User: Which surface of the target, an HdeA/HdeB family protein from Alphaproteobacteria, does this nanobody cover?

Target: MKLVIAICCTTMLVTCQEAAAATPALSAVDFSTMSCEQFWQRTPASDRGPFLFWLSGYFGHKKSSPVLDPASFTEKTKALADYCAKQPGDNVLSAAEKAFSD

Starting nanobody: QWQLVESGGGLVQAGGSLRLSCTASGFTGKIIWTGWYRQTAGNEREWVAFISWGGSTNYADSVKGRFTISRDNAKNTVYLQMNSLKPEDTAVYYCAADVIYWRRGLIQTAEYWGQGTPVTVSS

A model of the two together, with the target as the first chain:
């Protein structure tokens, strides 16, 4: 069926996008046991973004700010990367505390 | 989209030196860090060197003291100076970068890779 073929190509595009819908066994992530090297060198880029958002929110709670400022987030993320380059064995939660302080 | 282009690979005698270059082109996003990786056939890609946006550097133990990563912001280029090369350093060398960009109110990272530049160190 010709329409099915076209739809399959389109759904193939969508499927590639959402294969991560996946799945499977869920794993907890404990940032207090993850090193800077593990976070930056061994974590897929698709996971680092969500982790950075979570860490930003985790440390932002002190001031009850509901604001996500892209420029501020970018600068704090760069600060975290710089700290972690200097201290690759350090815990990423402790590093994020230093980078994402209010 | 960002493109990263490596150059400077080639054949060199053990004990020799090479300098690899990684030039970024494109006009979207912000670089968080740039790094070098290498891969031999049948093996996992191995991290080699890392330079953060602020210029802080770190190296794999196997290359400390022999390799130096640096950056020229005017040229959008990151270098890997490889000295005292050993046959064990033979690999395809890749540069990679994490980039932050905005999409529909979301901040995302994306990882970009170069095509690789082969380095062969003969004994």

Reply: The modelled site is a mostly helical face mixing nonpolar and charged side chains. Every structure here, and every gain, loss or tie, is computed rather than measured. Numbering runs sequentially along each chain, without an antibody scheme.

User: The starting design has no reliable placement, so the contacts of its CDR3 Asp98 are unknown. Does Asp98Pro send predicted binding up, down, or leave it flat?

Reply: Down. This variant cannot be placed reliably either, so contacts offer no explanation. The start remains the current lead.

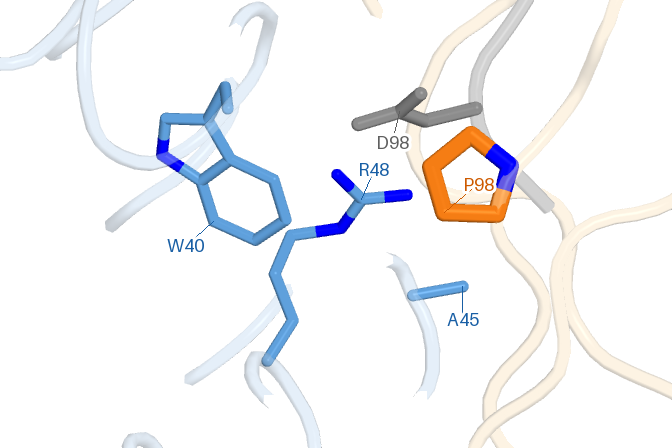
Asp98Pro, with the old side chain gray, the new one orange, and target Trp40, Ala45 and Arg48 blue. Only one of the repeated predictions is pictured each time, with dashes for its possible hydrogen bonds; only those that persist from model to model count as bonds in the text.

User: The contacts of Trp33 in CDR1 are likewise unknown. Would Trp33Thr be expected to raise or lower binding?

Reply: Raise it, most likely. The nanobody now takes a defined position, with Thr33 against target Trp40. The bulky indole may have obstructed that approach. This variant becomes the current lead.

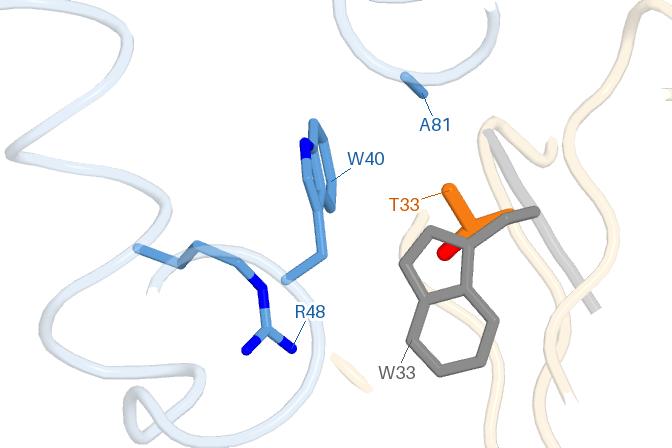
Trp33Thr, with target Trp40, Arg48 and Ala81.

User: Thr109 in CDR3 rests against target Gly49 and Phe53. Is Thr109Lys better, worse, or equivalent?

Reply: A far worse binder, by prediction. No dependable arrangement remains, perhaps because a charge suits this nonpolar patch poorly.

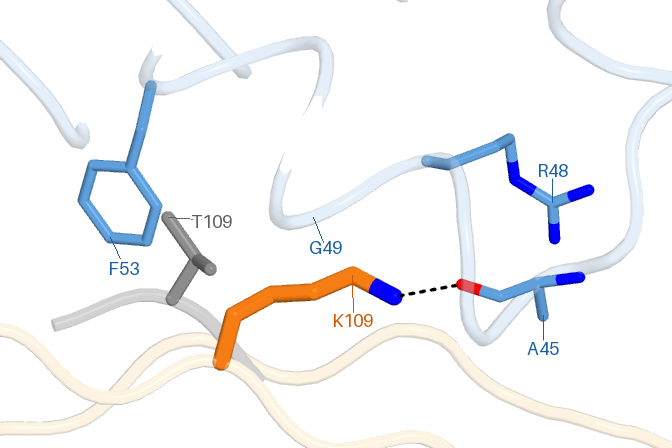
Thr109Lys, with target Arg48, Gly49 and Phe53.

User: In the current lead, Asp98 forms a salt bridge with target Arg48. Up, down, or flat for Asp98Ser?

Reply: Predicted binding goes sharply down. The placement becomes uncertain, probably because a neutral hydroxyl cannot replace the charge pairing.

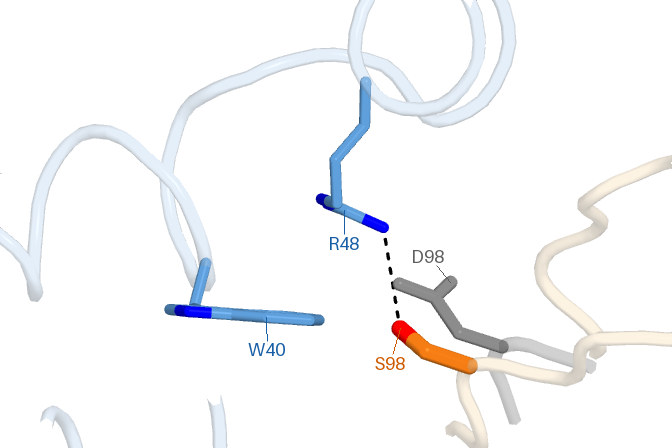
Asp98Ser, with target Trp40 and Arg48.

User: Would Thr109Val, replacing the threonine against target Gly49 and Phe53, raise or lower binding?

Reply: Neither; expected binding is about the same. Valine keeps those contacts and reaches target Phe73, suggesting that the hydroxyl is dispensable. The current lead keeps threonine.

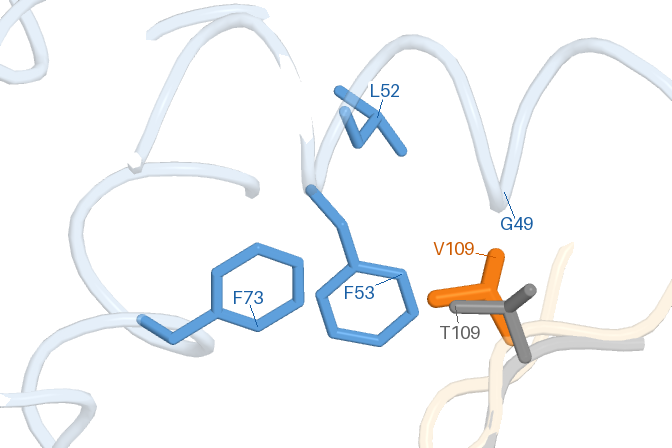
Thr109Val, with target Gly49, Phe53 and Phe73.

User: Ser52 in CDR2 lies against target Ala81 and Asp82, hydrogen bonding to the latter. Evaluate Ser52His.

Reply: A much worse predicted binder. It has no trustworthy placement; the ring probably crowds the helix and disrupts the hydrogen bond.

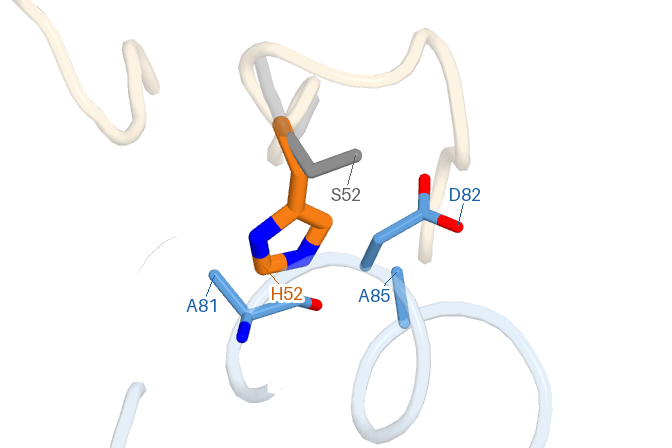
Ser52His laid onto the earlier design's pose, with target Ala81, Asp82 and Ala85.

User: And Ser52Trp, at that same contact with target Ala81 and Asp82: up, down, or flat?

Reply: Steeply down in the prediction. The complex is again unresolved. Both results suggest that this spot has room only for a small side chain.

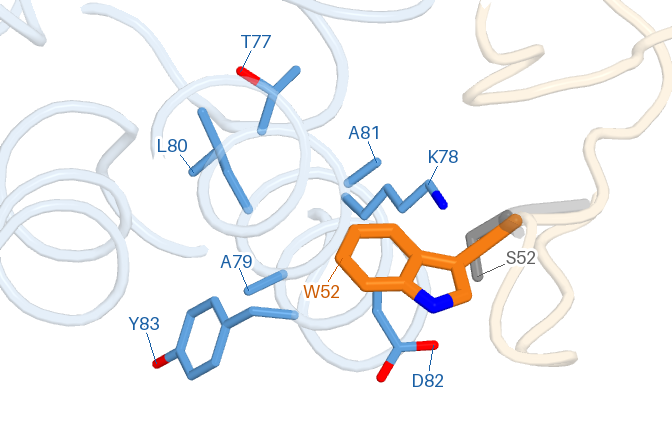
Ser52Trp laid onto the earlier design's pose, with target Lys78, Ala81 and Asp82.

User: Asn58 in CDR2 touches target Pro88. Would Asn58Trp be expected to raise or lower binding?

Reply: Lower it greatly, most likely. The nanobody loses its defined position, possibly because the indole cannot fit beside that target loop.

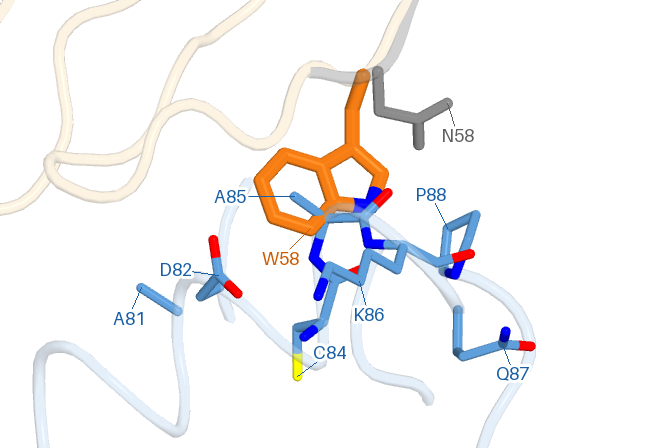
Asn58Trp laid onto the earlier design's pose, with target Ala85, Lys86 and Pro88.

User: Asp98Ala replaces the aspartate paired with target Arg48. Better, worse, or equivalent?

Reply: Far worse, as computed. No convincing placement emerges. Like serine, alanine lacks the carboxylate, which points to the salt bridge as an anchor.

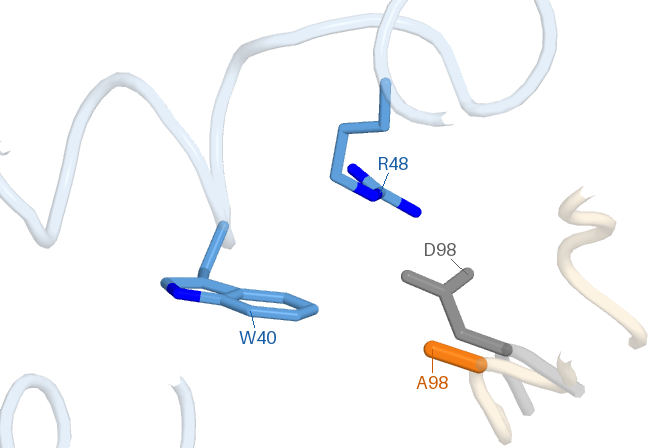
Asp98Ala, with target Trp40 and Arg48.

User: Trp53 in CDR2 leans on target Lys78. Up, down, or flat for Trp53Ser?

Reply: Predicted binding goes up. Serine still touches target Lys78, so the contacts do not explain the gain, though a small polar residue may be easier to accommodate. The current lead now carries Trp33Thr and Trp53Ser.

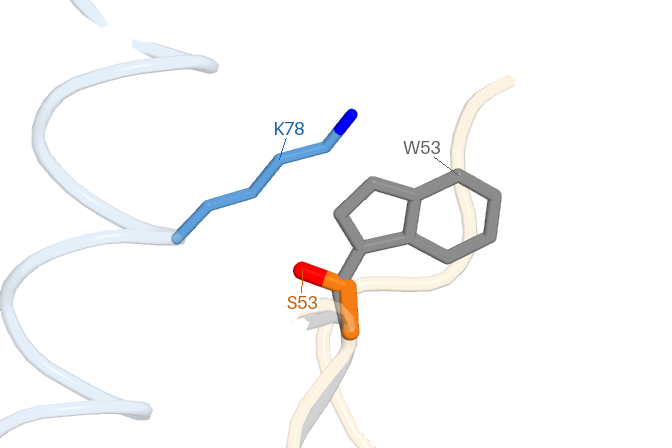
Trp53Ser, with target Lys78.

User: Glu111 in CDR3 touches target Ala45 and forms a salt bridge with target Arg48. Would Glu111Arg raise or lower binding?

Reply: It is expected to lower it greatly. The new arginine hydrogen bonds to the backbone of target Trp40 but puts positive charge near target Arg48. Elsewhere, binder Tyr37 and Trp47 gain hydrogen bonds to target Gln41, binder Asn58 meets target Ala85, and binder Thr109 leaves target Phe53. Trading attraction for repulsion apparently outweighs the additions.

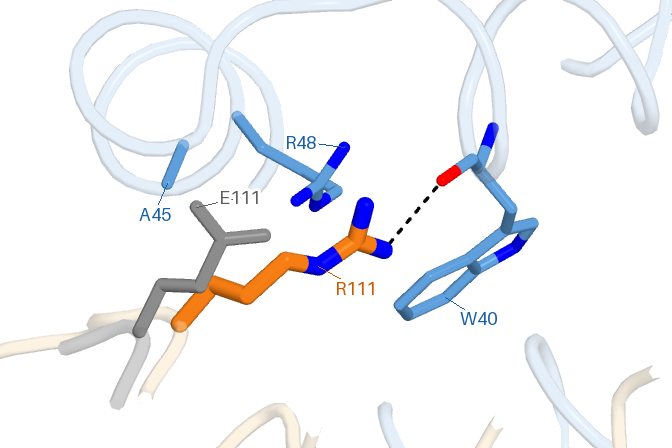
Glu111Arg, with target Trp40, Ala45 and Arg48.

User: Trp102 in CDR3 sits against target Pro70. How does Trp102Asp rate?

Reply: A far worse predicted binder. Aspartate still touches the proline, and binder Ile32 gains contact with target Trp40. A small charged group is probably a poor replacement for an aromatic face against a proline ring.

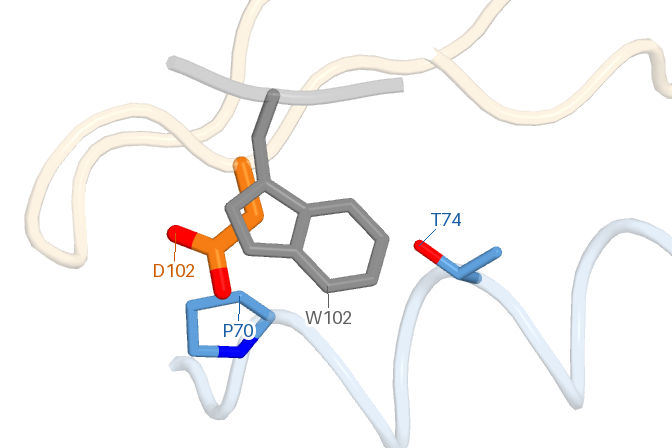
Trp102Asp, with target Pro70 and Thr74.

User: Gly55 in CDR2 only grazes target Asp82. Up, down, or flat for Gly55Tyr?

Reply: Flat, as modelled. Tyrosine also just brushes that aspartate, so its ring seems to add little. Glycine stays.

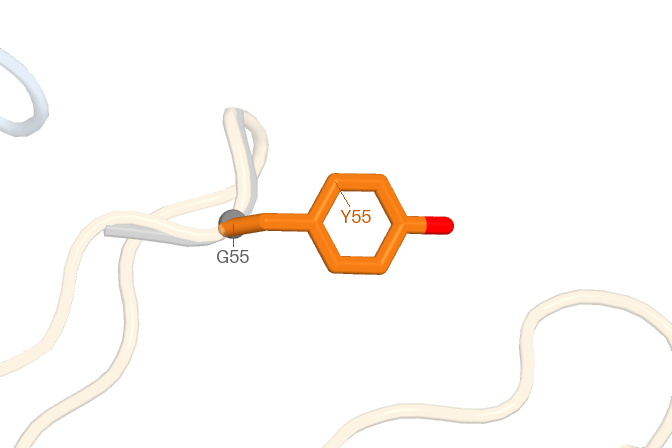
Gly55Tyr, with no target residue close enough to be drawn.

User: Ser56 in CDR2 contacts target Asp82 and Lys86, with a hydrogen bond to the aspartate. Would Ser56Thr be expected to raise or lower binding?

Reply: Lower it, most likely. Threonine touches target Ala85 and Lys86 but loses the hydrogen bond. Binder Ile32 meets target Trp40, while binder Ile100 leaves target Thr74. The added methyl may push the hydroxyl out of position.

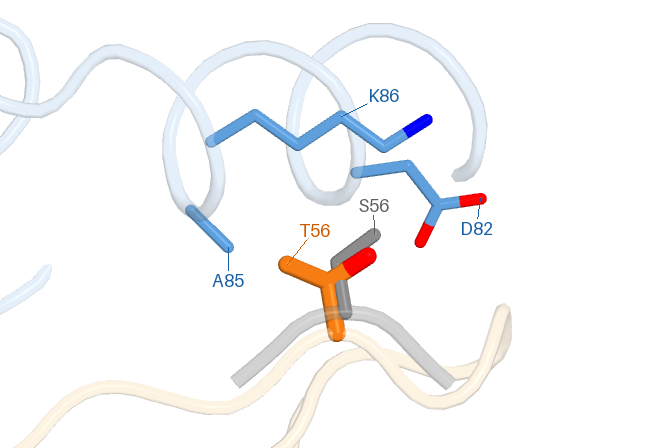
Ser56Thr, with target Asp82, Ala85 and Lys86.

User: Evaluate Thr109Phe, where threonine touches target Gly49 and Phe53: better, worse, or equivalent?

Reply: A better binder, by prediction. Phenylalanine lies against target Arg48, Gly49 and Leu52, and binder Ile32 gains contact with target Trp40. Given the lysine and valine results, this patch seems to reward a larger nonpolar surface. The substitution joins the current lead.

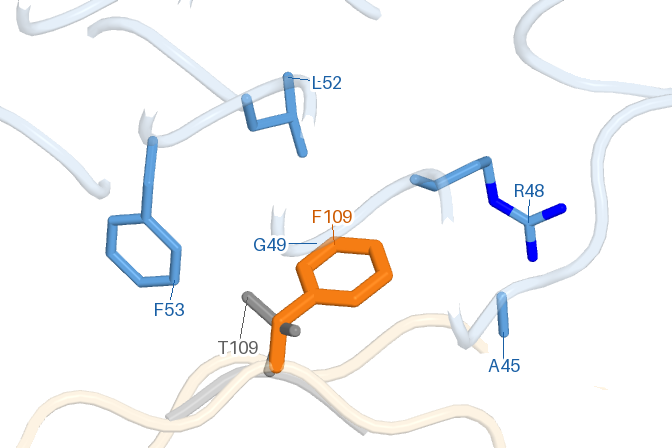
Thr109Phe, with target Arg48, Gly49, Leu52 and Phe53.

User: Gly54 in CDR2 makes marginal contact with target Asp82. Up, down, or flat for Gly54Ala?

Reply: Flat in the prediction. Alanine settles against target Asp82, but binder Ser52 loses its packing with target Ala81, as does binder Ser56 with target Asp82. These changes may cancel, and glycine is kept.

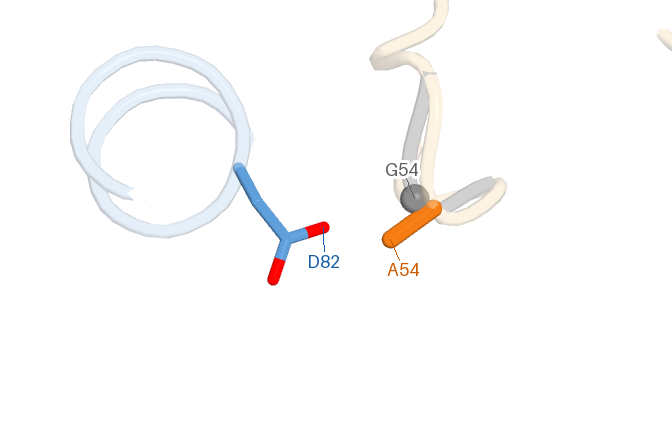
Gly54Ala, with target Asp82.

User: Lys30 in CDR1 touches target Thr74. Would Lys30Asp raise or lower binding?

Reply: Neither; predicted binding is essentially unchanged. Aspartate keeps that contact and adds packing and a salt bridge with target Lys78. The cost of stripping water from the charges may offset their attraction. Lysine stays.

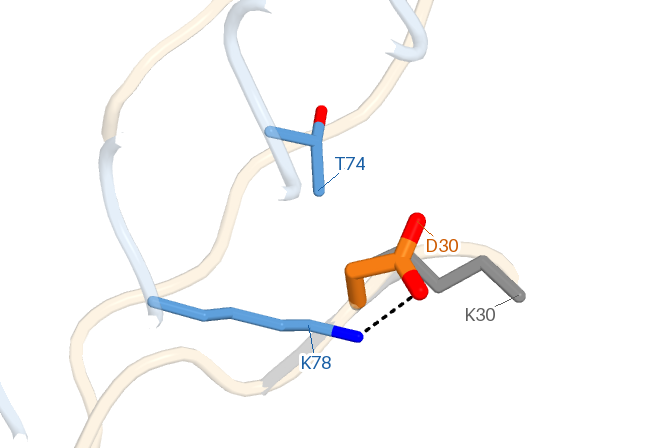
Lys30Asp, with target Thr74 and Lys78.

User: Which design ranks best overall?

Reply: The one carrying Trp33Thr, Trp53Ser and Thr109Phe. It is predicted to bind far better than the start, with moderate confidence in its interface.

Its sequence: QWQLVESGGGLVQAGGSLRLSCTASGFTGKIITTGWYRQTAGNEREWVAFISSGGSTNYADSVKGRFTISRDNAKNTVYLQMNSLKPEDTAVYYCAADVIYWRRGLIQFAEYWGQGTPVTVSS

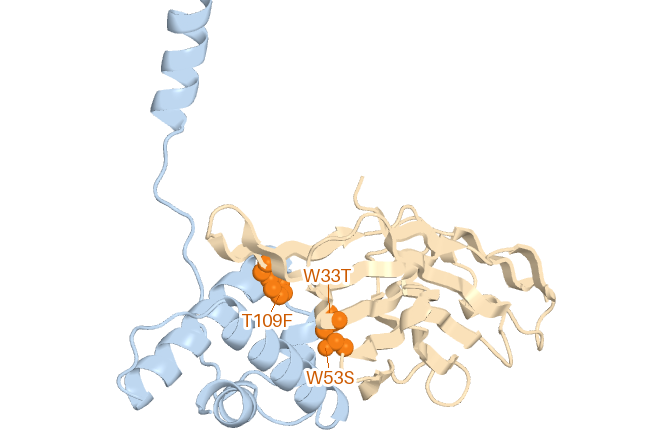
The whole final complex, with the target pale blue, the binder pale orange, and side chains that differ from the start as orange spheres.

User: What does this target want from a binder?

Reply: The predictions favor acidic side chains at binder positions 98 and 111, paired with target Arg48. They also favor nonpolar CDR3 packing, with Phe109 by target Gly49 and Leu52, and Trp102 on target Pro70. Binder Ile100 and Ile107 cover target Phe73, and binder Trp47 and Phe50 meet target Gln41, though no variant tests those positions.

Elsewhere they favor compact polar binder residues: Thr33 against target Trp40, Ser53 by target Lys78, Ser52 and Ser56 hydrogen bonding to target Asp82, and Asn58 by target Pro88.

In the binder, they argue against tryptophan at 33, 53 or 58, rings at 52, branching at 56, losing either acid facing target Arg48, and charge at 102 or 109. Extra bulk at 54 or 55, or a salt bridge from 30, brings no predicted gain.